Our target is the phage head-tail adapter protein from Loktanella sp. 3ANDIMAR09, and the binder is a 65-residue minibinder.

Target sequence: MLSEEIAFYPLTGNTPDAARQKTTLRAVVRIGTGDNSSVTGGTSRGWGTRLSAGKGQAHVRRSGQVIPDFRKHDKVRLVDRVGQPFFEILTVHDGPSERIVLELGAT

Starting binder sequence: DNIEEKIRALLPYLLEDFKEAGKTLEEALEAFWRFLQTNYPELSRERREEIHRANEPVIRRAMSQ

Backbone model:
């Protein structure tokens, strides 16, 4: 899987978080992980529909970049994708592994 | 549920990004329209027009420096 640039937008409540900086970083991002095979053409419904439901993950490698303080409700933007869509961080999995996993939902 | 609140929370970051990209006012207004289309496709066109119009003064001020 190829990594891509994402933009990270820290929020507190419904405002930009003055204590944390907007930044960019590299992540491997997968969007549209639904299992509904009834979608048009014998595959899952168009991934755009699953994207609106907000199912995705970003895998962030700790080494080689500065890791911001990710929190639930922060936003990420997939800056290299068509439309540069925004997603909300639903869960941060920051365990012992080399990678941090961000569960992404609809913004 | 609070689409307007979510947009308001992000608008300062969007405006920063428009400035950093060197967008003209016209380009920023168009980029905001596309942002609404991409991220809130459930909005009717009428509602999207209302939101775009409501935020135009803030965008105009920000892009004029």
């Amino acid at each position: 899987m190829l990594s891509e640039e994402i933009a990270f937008y820290p929020l507190t409540g419904n405002t930009p978080d003055a204590a944390r900086q907007k930044t960019t970083l590299r992540a491997v991002v997968r969007i549209g992980t639904g299992d509904n095979s009834s979608v048009t053409g014998g595959t899952s419904r168009g991934w755009g529909t699953r994207l609106s439901a907000g199912k995705g993950q970003a895998h962030v490698r700790r080494s080689g970049q500065v890791i911001p303080d990710f929190r639930k409700h922060d936003k990420v933007r997939l800056v290299d994708r068509v439309g540069q869509p925004f997603f909300e961080i639903l869960t941060v999995h920051d365990g012992p592994s080399e990678r941090i996993v961000l569960e992404l939902g609809a913004t | 549920d609070n689409i307007e609140e979510k947009i308001r929370a992000l608008l300062p970051y969007l405006l920063e990004d428009f400035k950093e990209a060197g967008k003209t006012l016209e380009e920023a207004l168009e980029a905001f329209w596309r942002f609404l289309q991409t991220n809130y496709p459930e909005l009717s066109r009428e509602r999207r027009e209302e939101i775009h119009r409501a935020n135009e003064p803030v965008i105009r001020r920000a892009m004029s420096q």

Every structure and every binding outcome I describe comes from a structure prediction model; nothing here is measured.

The starting design is the current lead, and the first mutant carries I3→V + E5→Q + A62→S. In the binder's first helix, I3 has no steady target contact, while E5 hydrogen-bonds to the target's N14. A62, in helix 3, touches nothing on the target. With these replacements, the predicted hold of the binder on the target tightens. Q5 still rests against N14, though without the hydrogen bond, and the binder's unchanged K6 now only grazes T107. The contacts don't explain the gain. All three replacements carry forward.

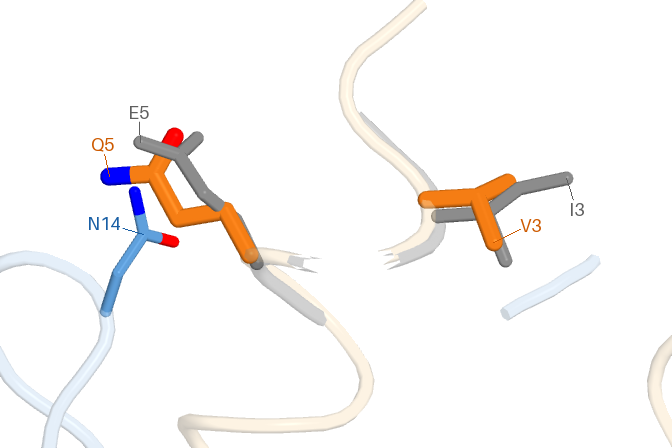
The E5→Q and I3→V replacements near target residue N14, with the old side chains in gray, the new ones in orange and the target in blue. Only one of the repeated predictions is pictured each time, with dashes for its possible hydrogen bonds; some don't hold up in repeat predictions, and the text doesn't count them.

Next, K6→E + P57→E. K6 sits in helix 1, at the edge of the target's T107; P57, in helix 3, has no steady contact. Against the target, this mutant is predicted to perform far worse than the current lead, which stays. The model gives no interface it trusts, so there are no new contacts to read. Glutamate could in principle pair with the target's K75 nearby, so simple charge matching doesn't account for the loss.

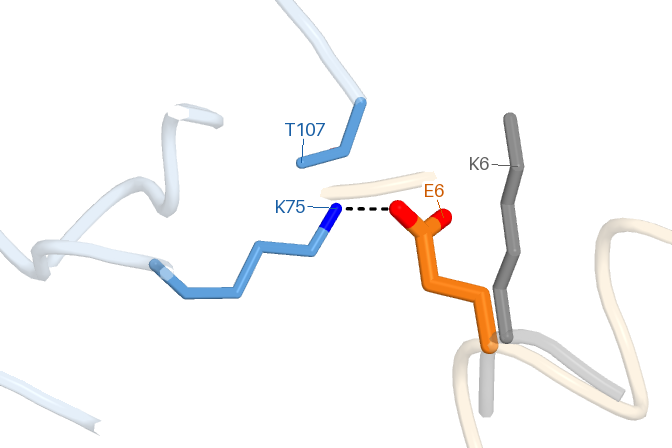
The K6→E replacement, shown with target residues K75 and T107.

Now N2→A + P12→L + T38→V. N2 starts helix 1 and makes no steady contact. P12, further along that helix, lies on the target's P16. T38, in helix 2, covers G83 and P85. Relative to the current lead, this mutant probably binds worse, by the model's reckoning, and is set aside. Yet L12 stays on P16, V38 stays on G83 and P85, and A2 just reaches N14. Binder residue A9 trades N14 for T15, and E16 adds packing on K22. Those contacts look healthy and don't explain the loss.

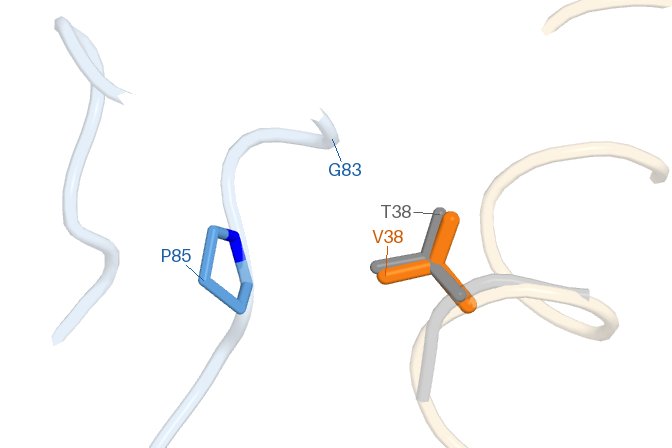
The T38→V replacement beside target residues G83 and P85.

The following mutant keeps two of those replacements and swaps the third: N2→A + K6→E + T38→V. In the current lead, N2 is free of the target, K6 skims T107, and T38 sits against G83 and P85. My guess, from the prediction, is that this combination weakens binding severely. The lead stands. No reliable interface comes back, so we can't say what E6 or V38 would touch. Threonine to valine swaps a hydroxyl for a methyl at nearly the same size, so I would suspect K6→E first, but that is only an inference.

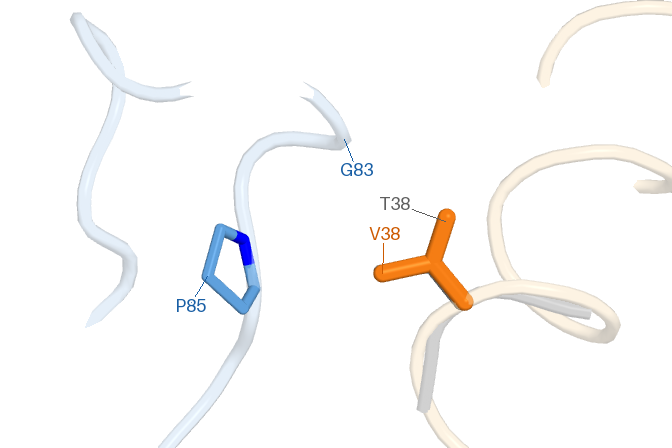
The T38→V replacement in the second mutant to carry it, with target residues G83 and P85.

Now N2→A + K6→E + E26→D. The first two positions are as before; E26 is in helix 2 and has no steady target contact. The predicted outcome for engagement of the target is a heavy loss, and the lead is unchanged. Again the model settles on no dependable arrangement. E26→D keeps the charge and only shortens the side chain, away from the interface, so it seems an unlikely culprit.

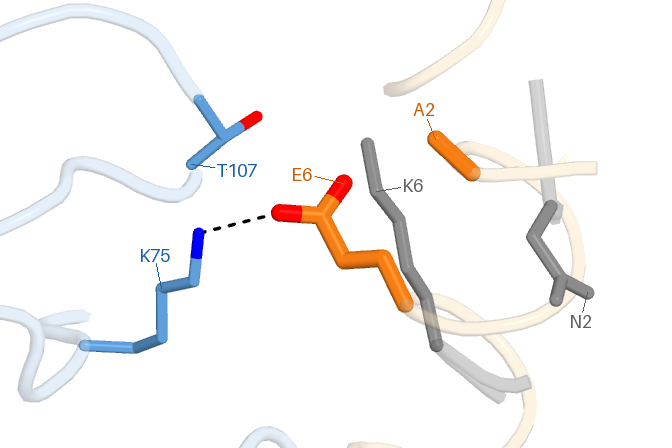
The K6→E and N2→A replacements, with target residues K75 and T107.

We move to the middle of helix 1: Q5→V + Y13→L + E16→K. Q5 rests on N14. Y13 is the busiest residue in the binder, lying on the target's Y9, P10, L11, P16 and K22, with its side chain hydrogen-bonding to the backbone of P10. E16 forms a salt bridge with K22. As far as binding the target goes, the mutant is predicted to be strongly detrimental, and it is dropped. There is no trustworthy interface to inspect. A likely contributor is E16→K, which sets a positive charge against the target's positive K22.

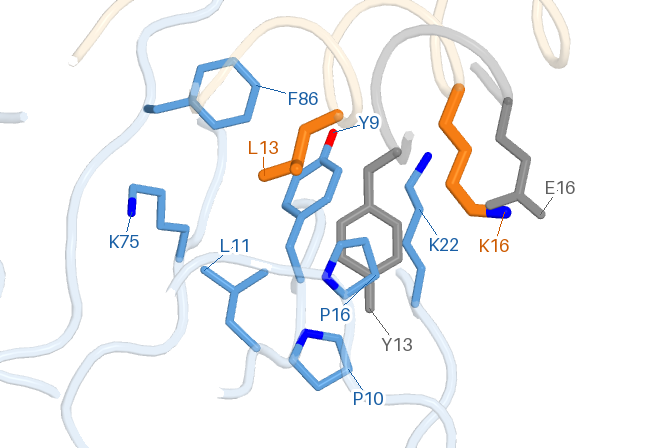
The Y13→L and E16→K replacements, with target residues Y9, P10, L11, P16, K22, K75 and F86.

Next, D1→S + D17→E + A31→G. D1, in the loop before helix 1, and A31, in helix 2, have no steady contact. D17, in helix 1, hydrogen-bonds to the target's Y9 and makes salt bridges with K22 and R77. With these replacements, the predicted hold on the target loosens drastically, so the lead remains. Here we do get contacts: E17 keeps the hydrogen bond and both salt bridges and also lies against Y9, but neighboring E16 loses its salt bridge with K22. Perhaps the longer side chain crowds a spot that fits aspartate, though the contacts alone don't prove it.

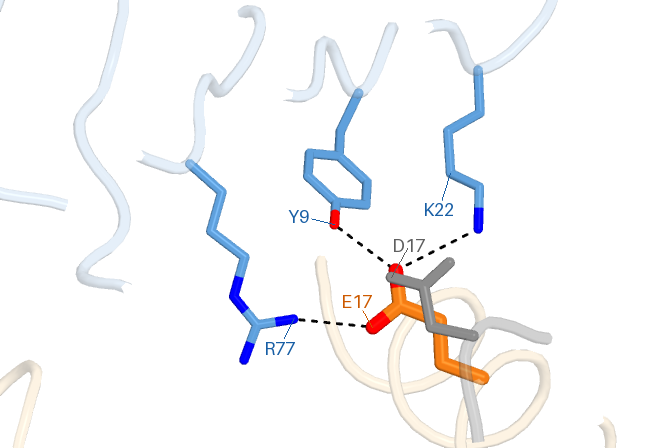
The D17→E replacement among target residues Y9, K22 and R77.

Now Y13→L + Y40→T. Y13 has the broad contacts I just described, and Y40, in the loop after helix 2, lies on T107. Against the target, the mutant is predicted to perform far worse than the current lead, which we keep. No interface survives with any confidence. Leucine has neither the ring nor the hydroxyl of tyrosine, so it can't replace the hydrogen bond to P10; that is my likely reason, although Y40 changes at the same time.

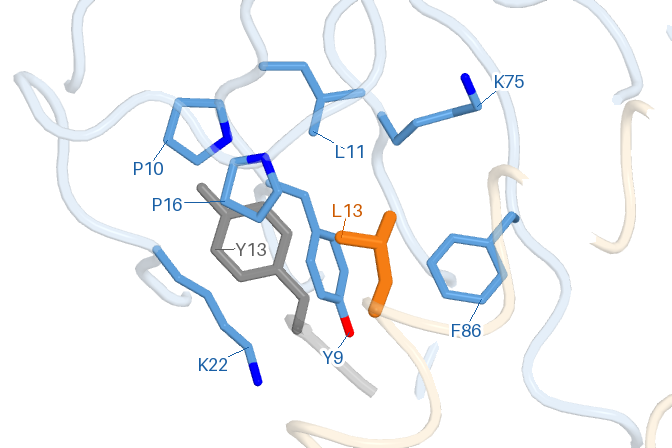
The Y13→L replacement, with target residues Y9, P10, L11, P16, K22, K75 and F86.

A gentler version: Y13→F + E16→D + Y40→N. Phenylalanine keeps the ring of Y13, and aspartate keeps the charge that E16 offers to K22. Y40 gives up its aromatic ring over T107. Relative to the current lead, this mutant probably binds far worse, the model suggests, and we leave it behind. The pose is not trusted, so there are no new contacts. Since F13 differs from tyrosine only by the missing hydroxyl, the lost hydrogen bond may matter, but three positions move together here.

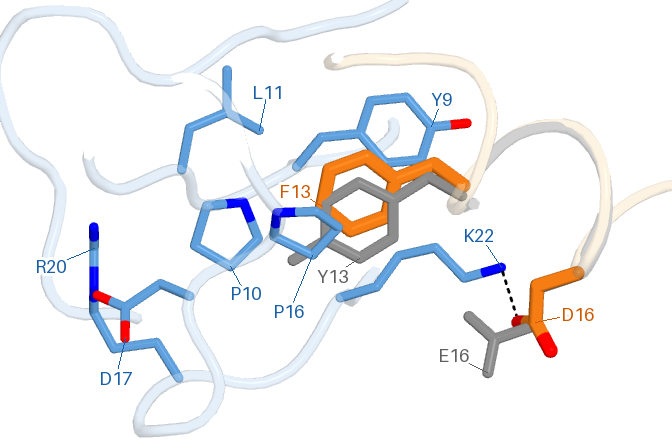
The Y13→F and E16→D replacements, with target residues Y9, P10, L11, P16, D17, R20 and K22.

Back to the other edge, with K6→E + F35→M + T38→V. K6 grazes T107, F35 in helix 2 lies on the target's F86, and T38 covers G83 and P85. My guess, again from the prediction, is that the trio weakens binding badly, so the lead holds. This time E6 is visible, packed on K75 and T107 with a salt bridge to K75. M35 still meets F86, but V38 keeps only G83, E16 loses its salt bridge with K22, and N39 lets go of T107. One new salt bridge apparently doesn't offset what slips elsewhere.

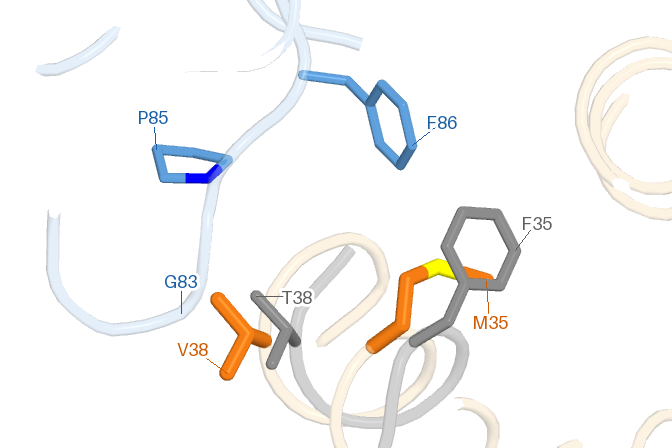
The T38→V and F35→M replacements, with target residues G83, P85 and F86.

Next, Q5→H + Y13→L + E16→D. In the lead, Q5 touches N14, Y13 spans its large patch, and E16 pairs with K22. The predicted outcome for engagement of the target is a severe loss, and nothing carries over. The binder shifts on the surface. H5 loses steady contact, L13 now meets Y9, K75 and F86, and D16 keeps its salt bridge. K6 regains T107 and N39 hydrogen-bonds to the backbone of G83, but A9 leaves N14, P12 leaves P16 and T38 leaves P85. The smaller leucine probably can't anchor the original placement.

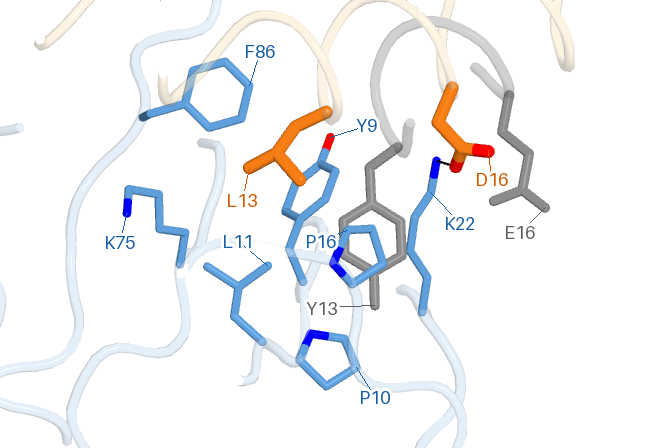
The Y13→L and E16→D replacements, with target residues Y9, P10, L11, P16, K22, K75 and F86.

Now K6→E + S64→A. K6 is at the margin near T107, and S64, near the end of helix 3, has no steady contact. As far as binding the target goes, this pair is predicted to be highly detrimental. The lead stays put, and the model offers no interface worth interpreting. With S64→A small and remote, suspicion falls on K6→E in this background, though the contacts can't tell us why.

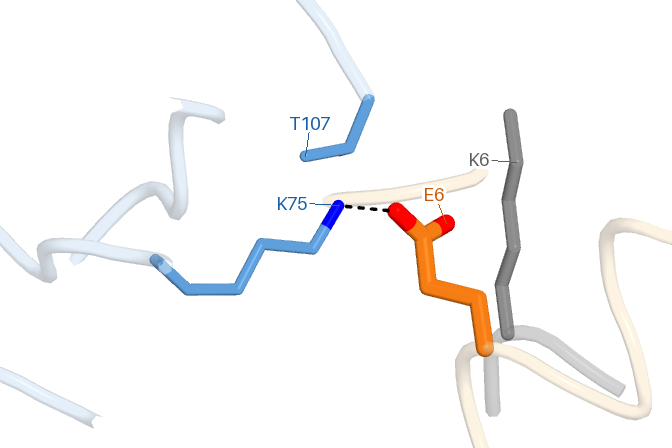
The K6→E replacement paired with S64→A, shown with target residues K75 and T107.

Next, L14→D + F35→W + Y40→L. L14 in helix 1 and F35 in helix 2 both lie on the target's F86, while Y40 covers T107. With these replacements, the predicted hold on the target loosens greatly, and the mutant is discarded. No credible pose emerges. Putting a charged aspartate where leucine meets an aromatic ring is the likeliest problem, though the other two changes may contribute.

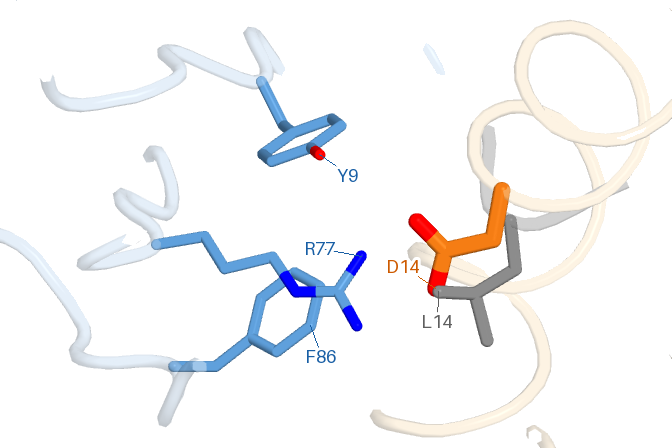
The L14→D replacement laid onto the earlier design's pose, with target residues Y9, R77 and F86.

Now K6→E + P12→L + E42→Y. K6 skims T107, P12 rests on P16, and E42, in the loop after helix 2, touches nothing steadily. Against the target, this mutant is predicted to perform better than the current lead, and it takes over. E6 packs on K75 and forms a salt bridge with it, although the target's like-charged E88 is close. L12 stays on P16, Y42 just reaches T107, and A9 moves from N14 to T15 and P16. Y13 adds a hydrogen bond to the backbone of D17; E16 gives up its salt bridge with K22, and N39 leaves T107. Opposite charges at E6 and K75 may help, but which replacement rescues the combination remains unresolved.

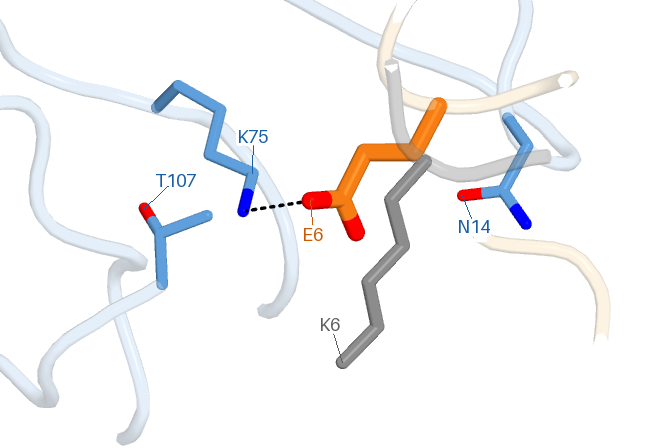
The K6→E replacement alongside P12→L and E42→Y, with target residues N14, K75 and T107.

On this new lead we try Y13→W + L14→K. Y13 lies across Y9, P10, L11, P16 and K22 and hydrogen-bonds to the backbones of P10 and D17; L14 covers F86. Relative to the current lead, the pair probably binds far worse, in the model's view, and is rejected. There is no dependable interface left. Lysine places a charge where L14 made a greasy contact, which probably hurts, while W13 is a bulkier ring without tyrosine's hydroxyl.

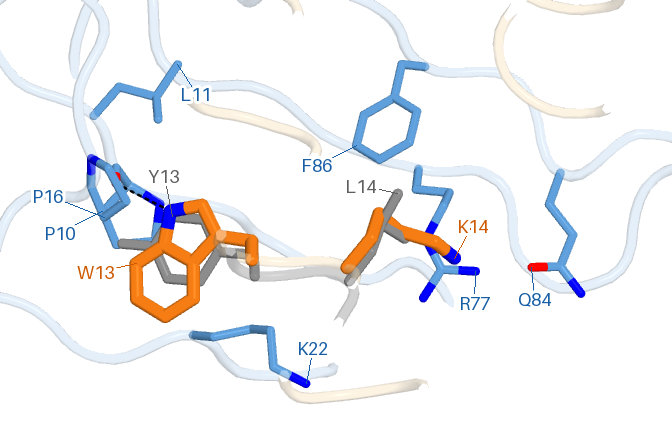
The Y13→W and L14→K replacements, with target residues P10, L11, P16, K22, R77, Q84 and F86.

Next, N2→A + E30→R + T38→V. N2 now brushes N14, E30 in helix 2 is clear of the target, and T38 covers G83 and P85. My guess, following the prediction, is that this mutant strengthens binding, and it becomes the current lead. A2 still brushes N14, R30 makes no steady contact, and V38 keeps both of its partners. The one addition is L14 reaching R77. That is thin evidence, so the contacts leave most of the gain unexplained.

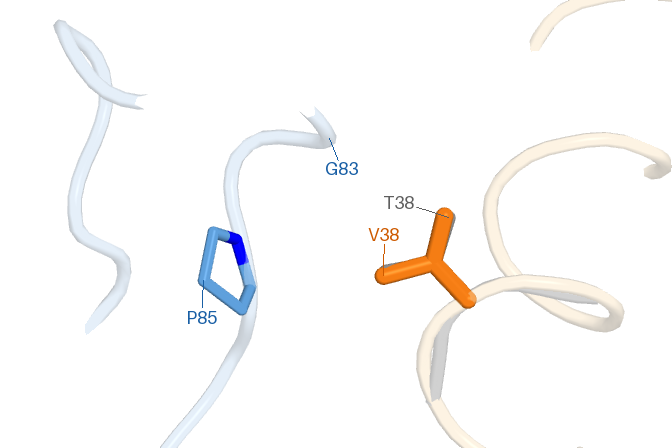
The T38→V replacement alongside N2→A and E30→R, with target residues G83 and P85.

Now F18→W + A31→G. F18 is in helix 1 and A31 in helix 2, and neither has a steady target contact. The predicted outcome for engagement of the target is an improvement, and both replacements are carried forward. W18 and G31 don't touch the target steadily either. Any benefit may therefore come from within the binder itself, but the contacts can't show that.

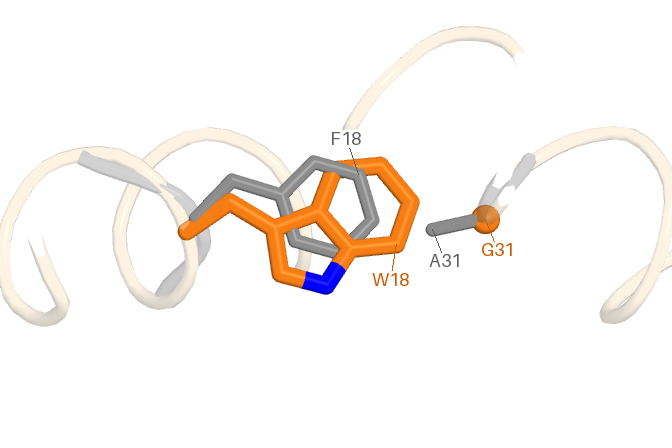
The F18→W and A31→G replacements, with no target residue close enough to be drawn.

From this lead, A9→E + Y13→F + E20→D. A9 fits against T15 and P16, Y13 holds its central patch and its hydrogen bonds to the backbones of P10 and D17, and E20, lower on helix 1, pairs with K22. As far as binding the target goes, the trio is predicted to be profoundly detrimental, so the lead remains. The model finds no convincing interface. A9→E puts a larger, charged side chain where a small one fits, a plausible cause alongside the hydroxyl missing from F13.

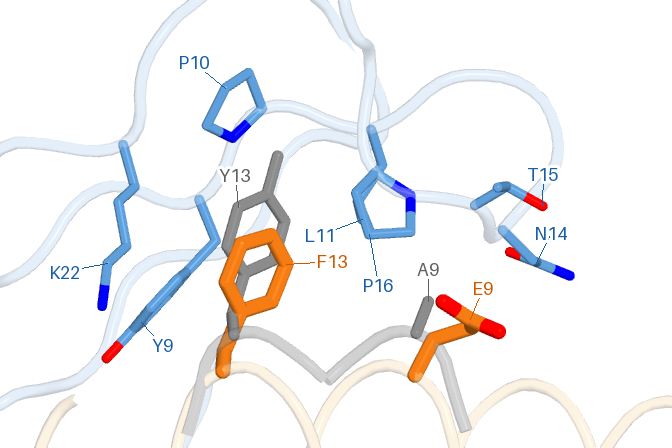
The Y13→F and A9→E replacements, with target residues Y9, P10, L11, N14, T15, P16 and K22.

Then L12→Y + L14→K + E16→Y. L12 lies on P16, L14 on R77 and F86, and E16 on K22. With these replacements, the predicted hold on the target loosens dramatically, and the lead is kept. Once more there is no interface to trust. L14→K brings a positive charge toward the target's positive R77, a likely penalty, though all three positions change at once.

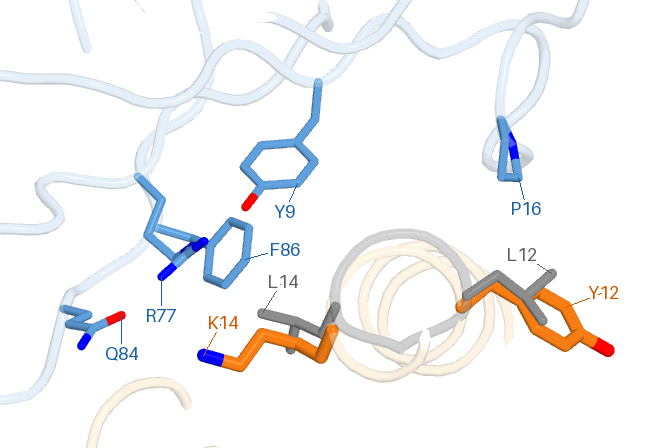
The L14→K and L12→Y replacements, with target residues Y9, P16, R77, Q84 and F86.

That leaves the F18→W + A31→G mutant as the overall best. It combines the replacements from all four improved leads, and its predicted binding is far better than the starting design's, with a confidently modelled interface.

Final binder sequence: DAVEQEIRALLLYLLEDWKEAGKTLEEALRGFWRFLQVNYPYLSRERREEIHRANEPVIRRSMSQ

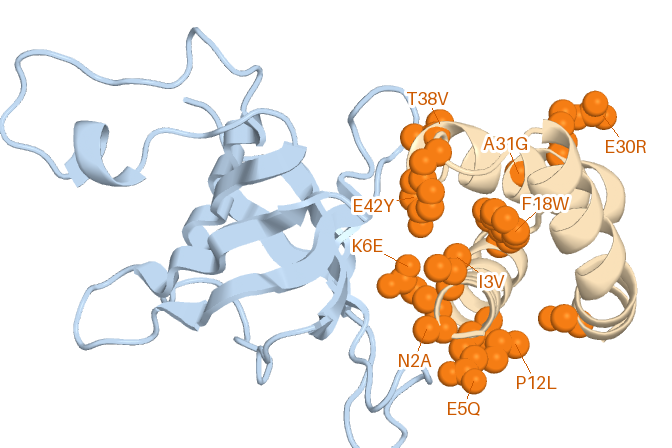
The whole final complex, with the target in pale blue, the binder in pale orange and the side chains that differ from the start as orange spheres.

So what does this target want from a binder? The predictions favor a first helix that offers an aromatic anchor, greasy neighbors and negative charges. Keep tyrosine at 13, over Y9, P10, L11, P16 and K22: leucine, phenylalanine and tryptophan all appear in heavily losing mutants, always with companions. Keep leucine at 14 against F86 and R77, since aspartate and lysine fare badly there, again in company. L10, on K75 and F86, is never varied, so its importance is untested.

The target's K22, K75 and R77 invite acids. D17 serves two of them, and even glutamate there coincides with a large loss. E20 pairs with K22. At 16 an acid looks sensible and lysine a poor idea, but the salt bridge itself is dispensable, because the best design lacks it. Glutamate at 6 pairs with K75, yet it features in a gain only alongside L12 and Y42; elsewhere it accompanies large losses.

Position 9 seems to want something small. Position 12 wants a greasy residue on P16, with proline and leucine both usable. On helix 2, F35 should probably stay aromatic over F86, and V38 suits G83 and P85 in the best design, though its record depends on its companions. N39 hydrogen-bonds to the backbone of F86, and Y40 covers T107; neither is tested alone.

What the predictions advise against is charge in the greasy center, positive side chains facing the basic patch, and trust in any single new contact. Several gains here come with almost no change at the interface, so a tidy contact list is not enough to predict a better binder.